# Designing a minibinder against a winged helix-turn-helix regulator

The target is a winged helix-turn-helix transcriptional regulator from Actinomycetes: MSGRAVTVAQLLAAAEVFDLLSAPTRLHLVWSLAAGEQDVTTLAERTGVSIPAASQHLAKLKAAGIVTPRREGRRQLYRVTDQRTLAVVDGMLSSISPHGFPAP

The starting design is a 79-residue helical minibinder: MSAEERLARAIARFYARVFPEALDAGEEEFERIGRSFIRRQLEVLRRGGLDLEGKEEFLIAVAIETLEELRRERRRAAQ

Predicted complex (target, then binder):
């Protein structure tokens, strides 16, 4: 008969993932983290921003539940823990052609 | 603005950020690529548990409209 209906909260949470990933630096950070855990210093280097800017973006991603830090010695390593975000990034990467356009 | 519309617009803006070159494609290619990407993201969300049954065509239409808006803005900025 009817399946479970999608809720407003679910739709808005999904929209928030896409909104947060639409910022160039945040998209790059999440892309880098999809390949594995990294600390803020490495992330700043790879994305070409200052460490404070990377930290600010990571704080927004953490507040939204997209990334989770864990401590390893003196380092704080971030990883993507939100399954919707992992799925979005995976789908995006799977569709990239050599020219940067999504493939059918 | 409905939650569905908000989601569709967010997907479109995400696409435009990820593939800005697609906004410069010819009209037919732009629509085909845009539809393919949007459909793929809706499938991703569906696999993640978001039940979008009956909403796909509406979401695609709103997202395409949003992409056309962004394409017009890009052309104005280039002139």

The site is mostly hydrophobic. It takes in the target's N-terminal loop, the helical stretch from Val8 to Ser22, and a later helix bearing Val88 and Met92 that leads into the C-terminal tail. The binder meets it chiefly with helices 1 and 3.

All structures and binding effects here are computed predictions, not experimental findings. Each step mutates the parent, the best design so far, and is judged against it.

## The central patch and its rim

Step 1 changes Gln41 to Tyr in binder helix 3, where the glutamine rests on the target's Phe18. The modelled interface deteriorates sharply. The tyrosine adds contacts with the target's Val88 and Gly91 and hydrogen bonds to the backbone of Val88 and Met92, but binder Phe19 leaves the target's Pro102. The rigid ring may fit only by shifting its neighbours.

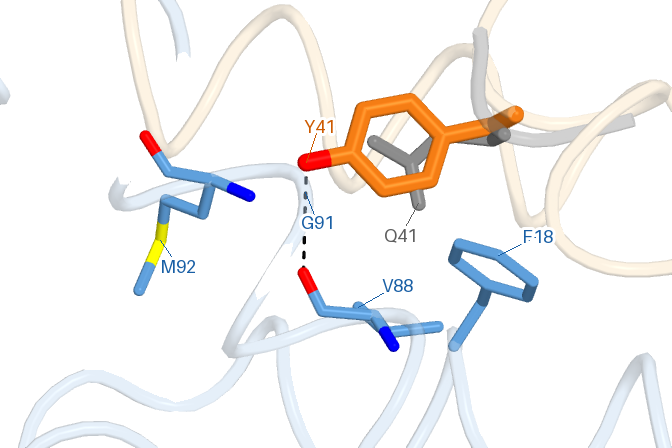
Gln41 to Tyr by target Phe18, Val88, Gly91 and Met92, with the old side chain gray, the new one orange and target residues blue. These views use one predicted model apiece and draw its polar contacts as dashes; some don't hold up in repeat predictions, and the text doesn't count them.

Step 2 takes Glu21 to Arg in binder helix 2, where the glutamate has no lasting contact with the target. Predicted binding is essentially unchanged. The arginine finds no partner either, which probably explains why reversing the charge matters so little.

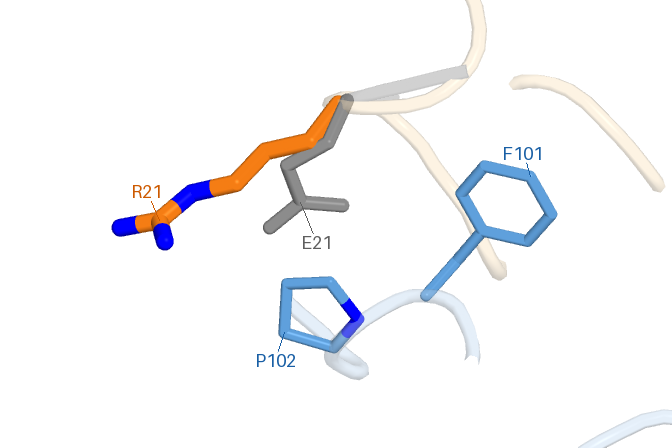
Glu21 to Arg, with target Phe101 and Pro102.

Step 3 combines Phe14 to Ile, Arg32 to Gln and Phe37 to Tyr. Binder Phe14 sits among the target's Phe18, Leu21, Val88 and Met92, while Arg32 and Phe37 only graze its Pro104 and Ser95. This variant is predicted to bind far worse and has no reliable placement. I suspect isoleucine underfills the phenylalanine's pocket, though the mutations cannot be separated.

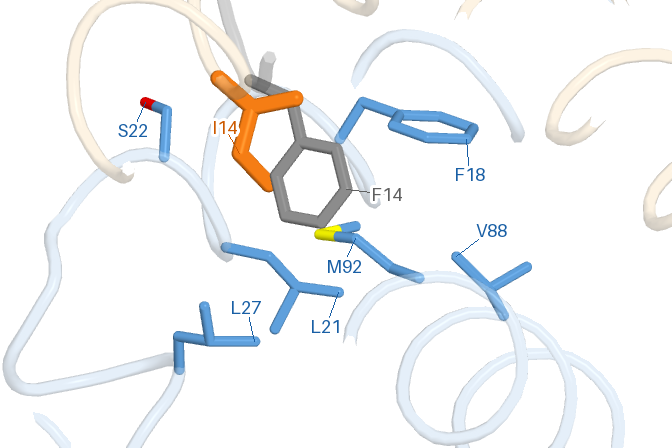
Phe14 to Ile among target Phe18, Leu21, Val88 and Met92.

In step 4, Phe19 goes to Leu and Leu45 to Arg. The first lies against the target's Ile96 and Pro102, the second against its Phe18. The modelled interface deteriorates badly, and the binder's position becomes uncertain. Either losing a ring beside the tail or putting charge on a hydrophobic patch could be responsible.

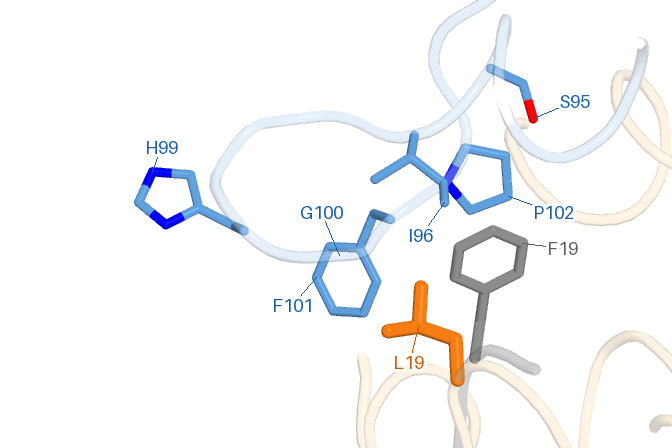
Phe19 to Leu, with the target's tail from Ser95 to Pro102.

## Helix 1 and the target's first helix

Step 5 pairs Glu4 to Asp with Ala10 to Leu; the original residues touch the target's Leu11 and Ala15, respectively. The pair is predicted to bind much worse, with no well-defined complex. Alanine facing alanine suggests closely spaced helices with little room for leucine, although the shorter aspartate may also cost packing.

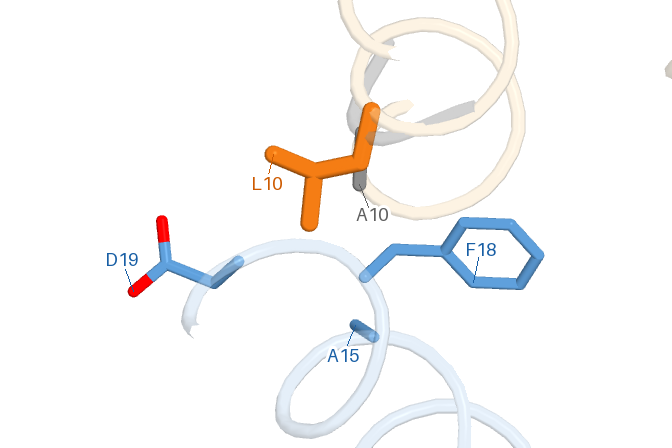
Ala10 to Leu, facing target Ala15, Phe18 and Asp19.

Step 6 again replaces Ala10, the partner of target Ala15, with Leu, now alongside Gly49 to Tyr at a loop position without steady target contact. The modelled interface deteriorates severely, leaving no trustworthy arrangement. Suspicion falls on the shared leucine, but the loop may also need its glycine's flexibility.

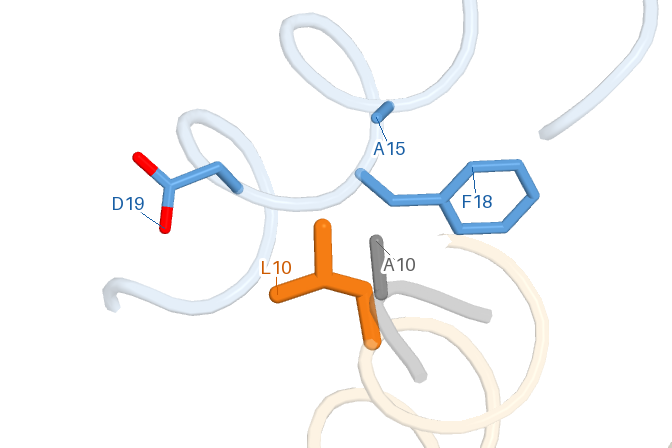
Ala10 to Leu beside target Ala15, Phe18 and Asp19.

Step 7 brings Ala10 to Val, Arg17 to Glu and Pro20 to Ser. Besides the Ala10 contact with target Ala15, this involves Arg17, which lies on the target's Ser22 and Pro24 and hydrogen bonds to the Ser22 backbone; Pro20 has no regular partner. The variant is predicted to bind far worse and does not dock convincingly. Crowding at position 10 fits all three results, though it is never tested alone, and glutamate also cannot donate the arginine's hydrogen bond.

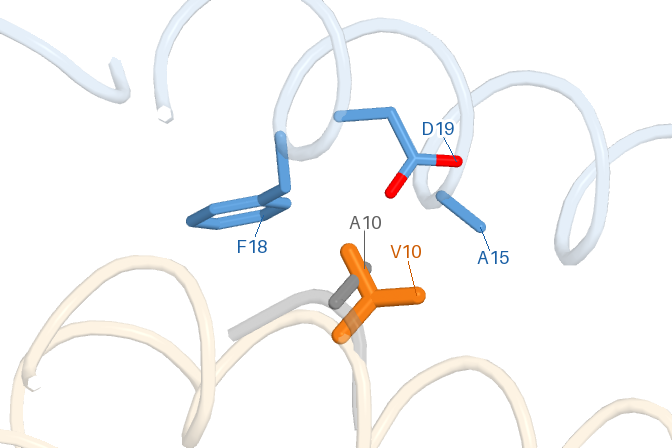
Ala10 to Val, with target Ala15, Phe18 and Asp19.

Step 8 makes Ala3 to Tyr and Asp51 to Ser. Binder Ala3 nestles among the target's Val8, Leu11 and Leu12, while Asp51 brushes its Arg4, Ala5 and Val6. The modelled interface deteriorates greatly, and the binding mode is unresolved. A bulky ring in an alanine-sized space seems the likelier cause.

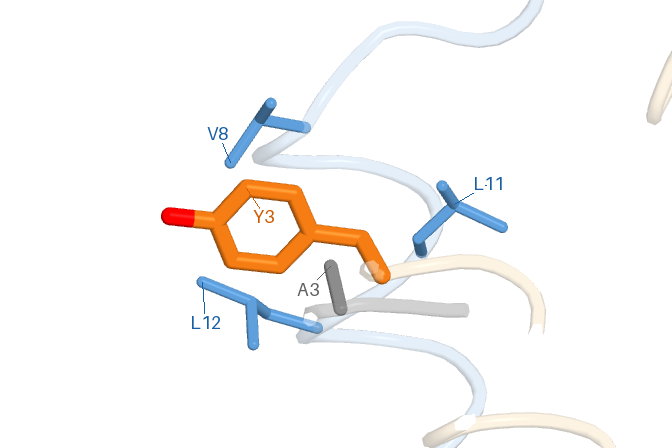
Ala3 to Tyr against target Val8, Leu11 and Leu12.

Step 9 joins Leu7 to Ile with Phe14 to Tyr. Binder Leu7 covers the target's Ala14, Ala15 and Phe18, and Phe14 occupies the pocket by its Val88 and Met92. Conservative as they look, together they are predicted to bind much worse, with no dependable placement. Isoleucine branches nearer the backbone and tyrosine brings a hydroxyl into nonpolar surroundings; either could spoil a close fit.

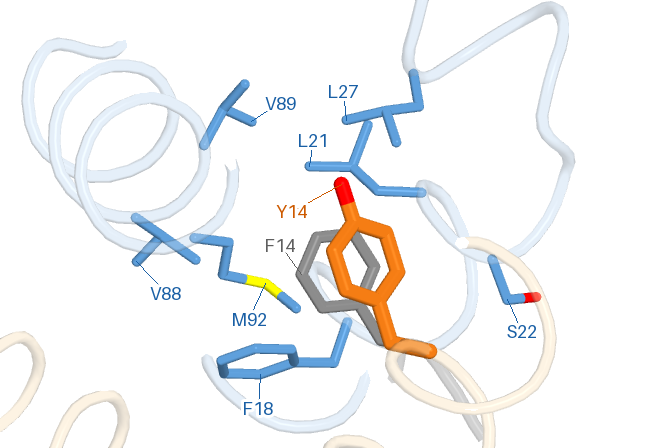
Phe14 to Tyr among target Phe18, Leu21, Leu27, Val88 and Met92.

## The loop after helix 3 and the hydrophobic face

Step 10 mutates Arg13 to Pro and Leu50 to Ala. The arginine forms a salt bridge with the target's Asp19, and the leucine touches its Val6 and Gln10. The modelled interface deteriorates drastically, with no settled complex. Proline removes the charge and probably distorts helix 1, while alanine gives up packing, so the blame cannot be assigned.

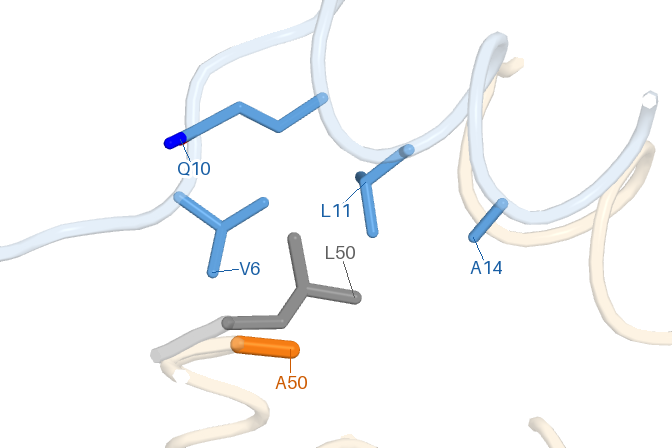
Leu50 to Ala, with target Val6, Gln10, Leu11 and Ala14.

Step 11 combines Ile33 to Leu with Asp51 to Asn. Binder Ile33 rests on the target's Pro102, and Asp51 only skims its N-terminal loop. This design is predicted to bind better and becomes the parent. Asn51 hydrogen bonds to the target's Ser2 and the backbone of Gly3 and Arg4, and binder Arg40 gains a hydrogen bond to target Ser95. Leu33 holds no steady contact here. The amide, which can donate hydrogen bonds as aspartate cannot, is the plausible but unisolated source of the gain.

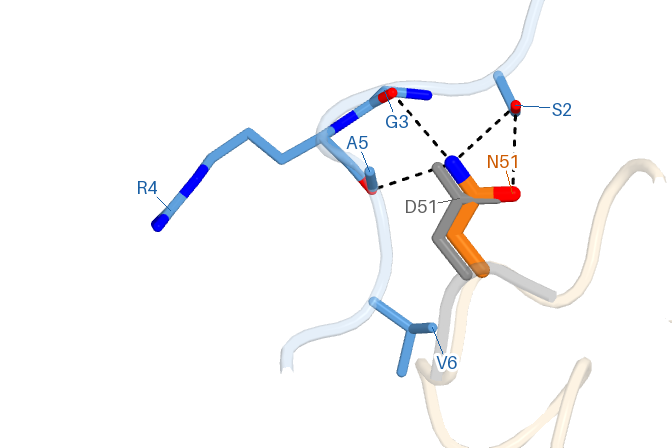
Asp51 to Asn beside target residues Ser2 to Val6.

Step 12 changes only Leu7 to Arg, where the leucine covers the target's Ala14, Ala15 and Phe18. The modelled interface deteriorates steeply and the binder cannot be placed with confidence. Burying a long, charged side chain on this nonpolar surface is probably too costly.

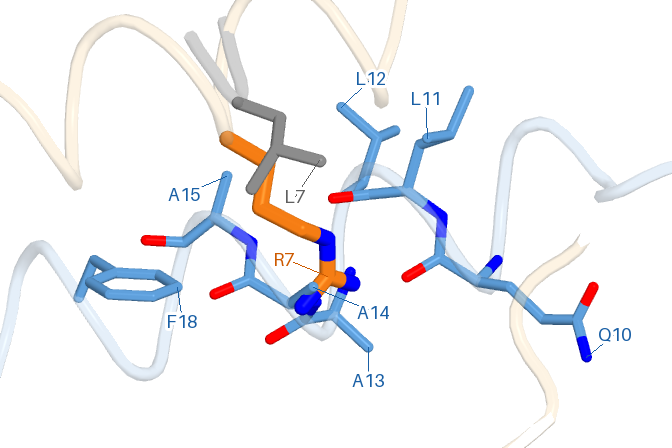
Leu7 to Arg, with target Leu11, Ala14, Ala15 and Phe18.

Step 13 is Phe14 to Trp alone. In this parent the phenylalanine contacts the target's Phe18, Leu21, Leu27, Val88 and Met92. Tryptophan is predicted to bind far worse. It stays in the pocket but misses Leu27, and binder Arg6 and Arg40 come off the target's Leu12 and Gly91, although Asn51 gains contacts. With the isoleucine and tyrosine variants, this suggests a pocket matched closely to phenylalanine.

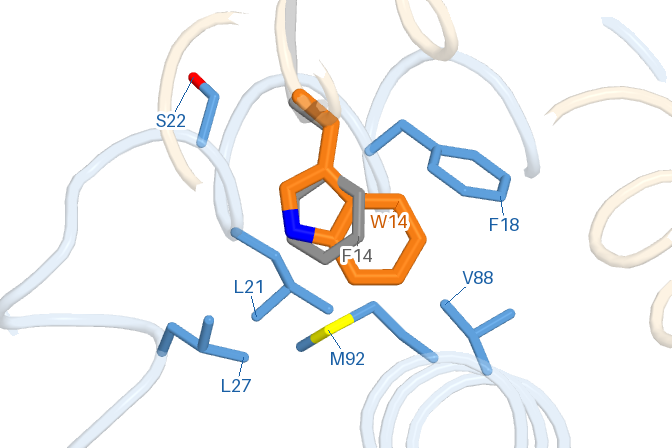
Phe14 to Trp among target Phe18, Leu21, Leu27, Val88 and Met92.

## The edges and helix 3

Step 14 brings together Glu21 to Arg, Gly48 to Glu and Leu50 to Met. Neither Glu21 nor Gly48 has a steady partner, and Leu50 now touches only the target's Val6. The modelled interface improves, and all three mutations pass into the new parent. Met50 spreads across the target's Val6, Gln10, Leu11 and Ala14; Glu48 lies against its Gln83, Arg84 and Ala87; Arg21 reaches its Phe101. Binder Asn51 also forms a backbone hydrogen bond with target Val6. Since Arg21 alone was neutral earlier, the wider coverage from positions 48 and 50 is the likelier explanation.

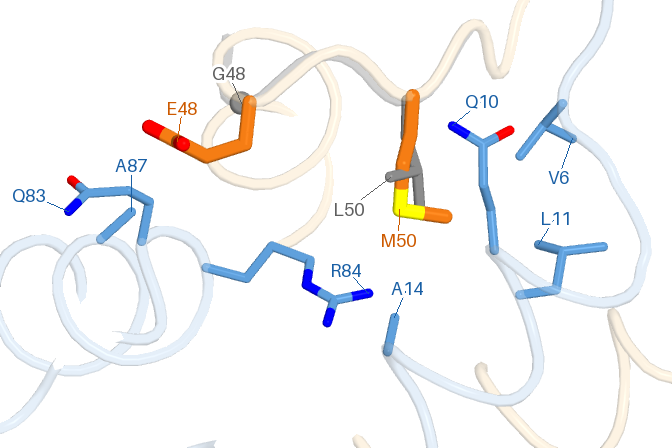
Leu50 to Met and Gly48 to Glu, with target Val6, Gln10, Leu11, Ala14, Gln83, Arg84 and Ala87.

Step 15 takes Arg21 to His, where the arginine leans on the target's Phe101. Predicted binding stays about the same, so the parent keeps arginine. Histidine loses that contact, and binder Phe14 and Arg17 each lose an interaction with target Ser22, yet these apparently count for little.

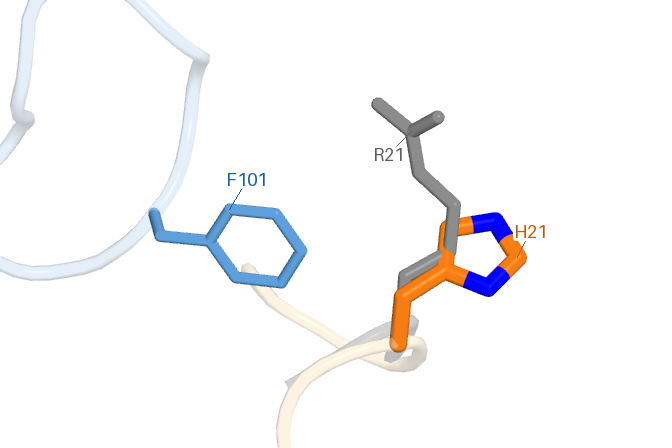
Arg21 to His, with target Phe101.

Step 16 changes Gln41 to Met, with the glutamine still resting on the target's Phe18. The variant is predicted to bind better and is kept. Methionine retains Phe18 and adds target Gly91, while binder Phe19 and Phe37 settle onto target Ser95. A flexible, nonpolar chain seems to fill this space better than glutamine, without the bulk of tyrosine.

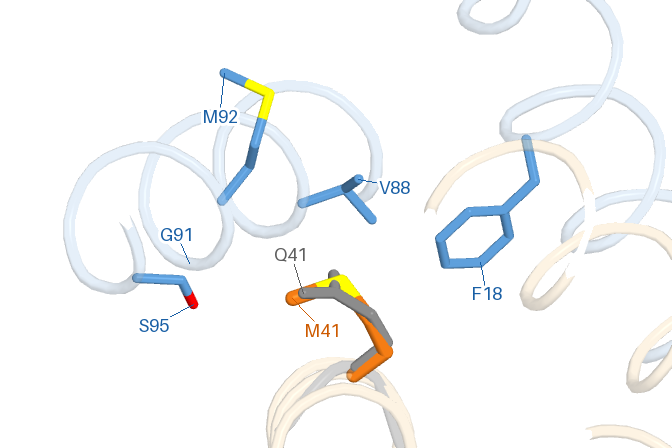
Gln41 to Met, with target Phe18, Val88, Gly91, Met92 and Ser95.

## What the target favors

The best design overall comes from step 16 and carries Arg21, Leu33, Met41, Glu48, Met50 and Asn51. It is predicted to bind far better than the start, with a confidently modelled interface.

Its sequence is: MSAEERLARAIARFYARVFPRALDAGEEEFERLGRSFIRRMLEVLRREGMNLEGKEEFLIAVAIETLEELRRERRRAAQ

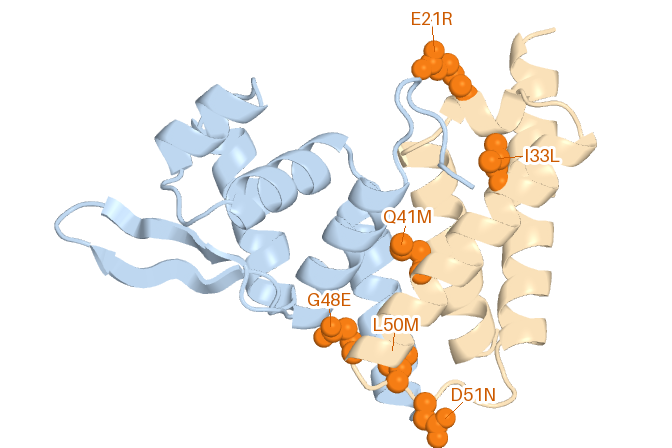
The final complex, with the target pale blue, the binder pale orange and side chains that differ from the start as orange spheres.

The predictions favor a close hydrophobic fit around the target's Phe18: binder Leu7, Ile11 and Leu45, phenylalanine at 14, and flexible methionine at 41. Alanine appears to suit binder positions 3 and 10, where the helices approach closely. Binder Phe19 against the tail, Arg13 opposite target Asp19 and Arg17 by target Ser22 look worth keeping, though they were changed only in combinations.

At the edges, the models favor a long nonpolar chain at binder position 50, an amide at 51 to engage the target's N-terminal backbone, and glutamate at 48 beside target Arg84, each gained alongside other mutations. Position 21 is tolerant. The predictions argue against charge at 7, larger rings at 14, tyrosine at 41 and, more tentatively, added bulk at 3 or 10 and proline within helix 1.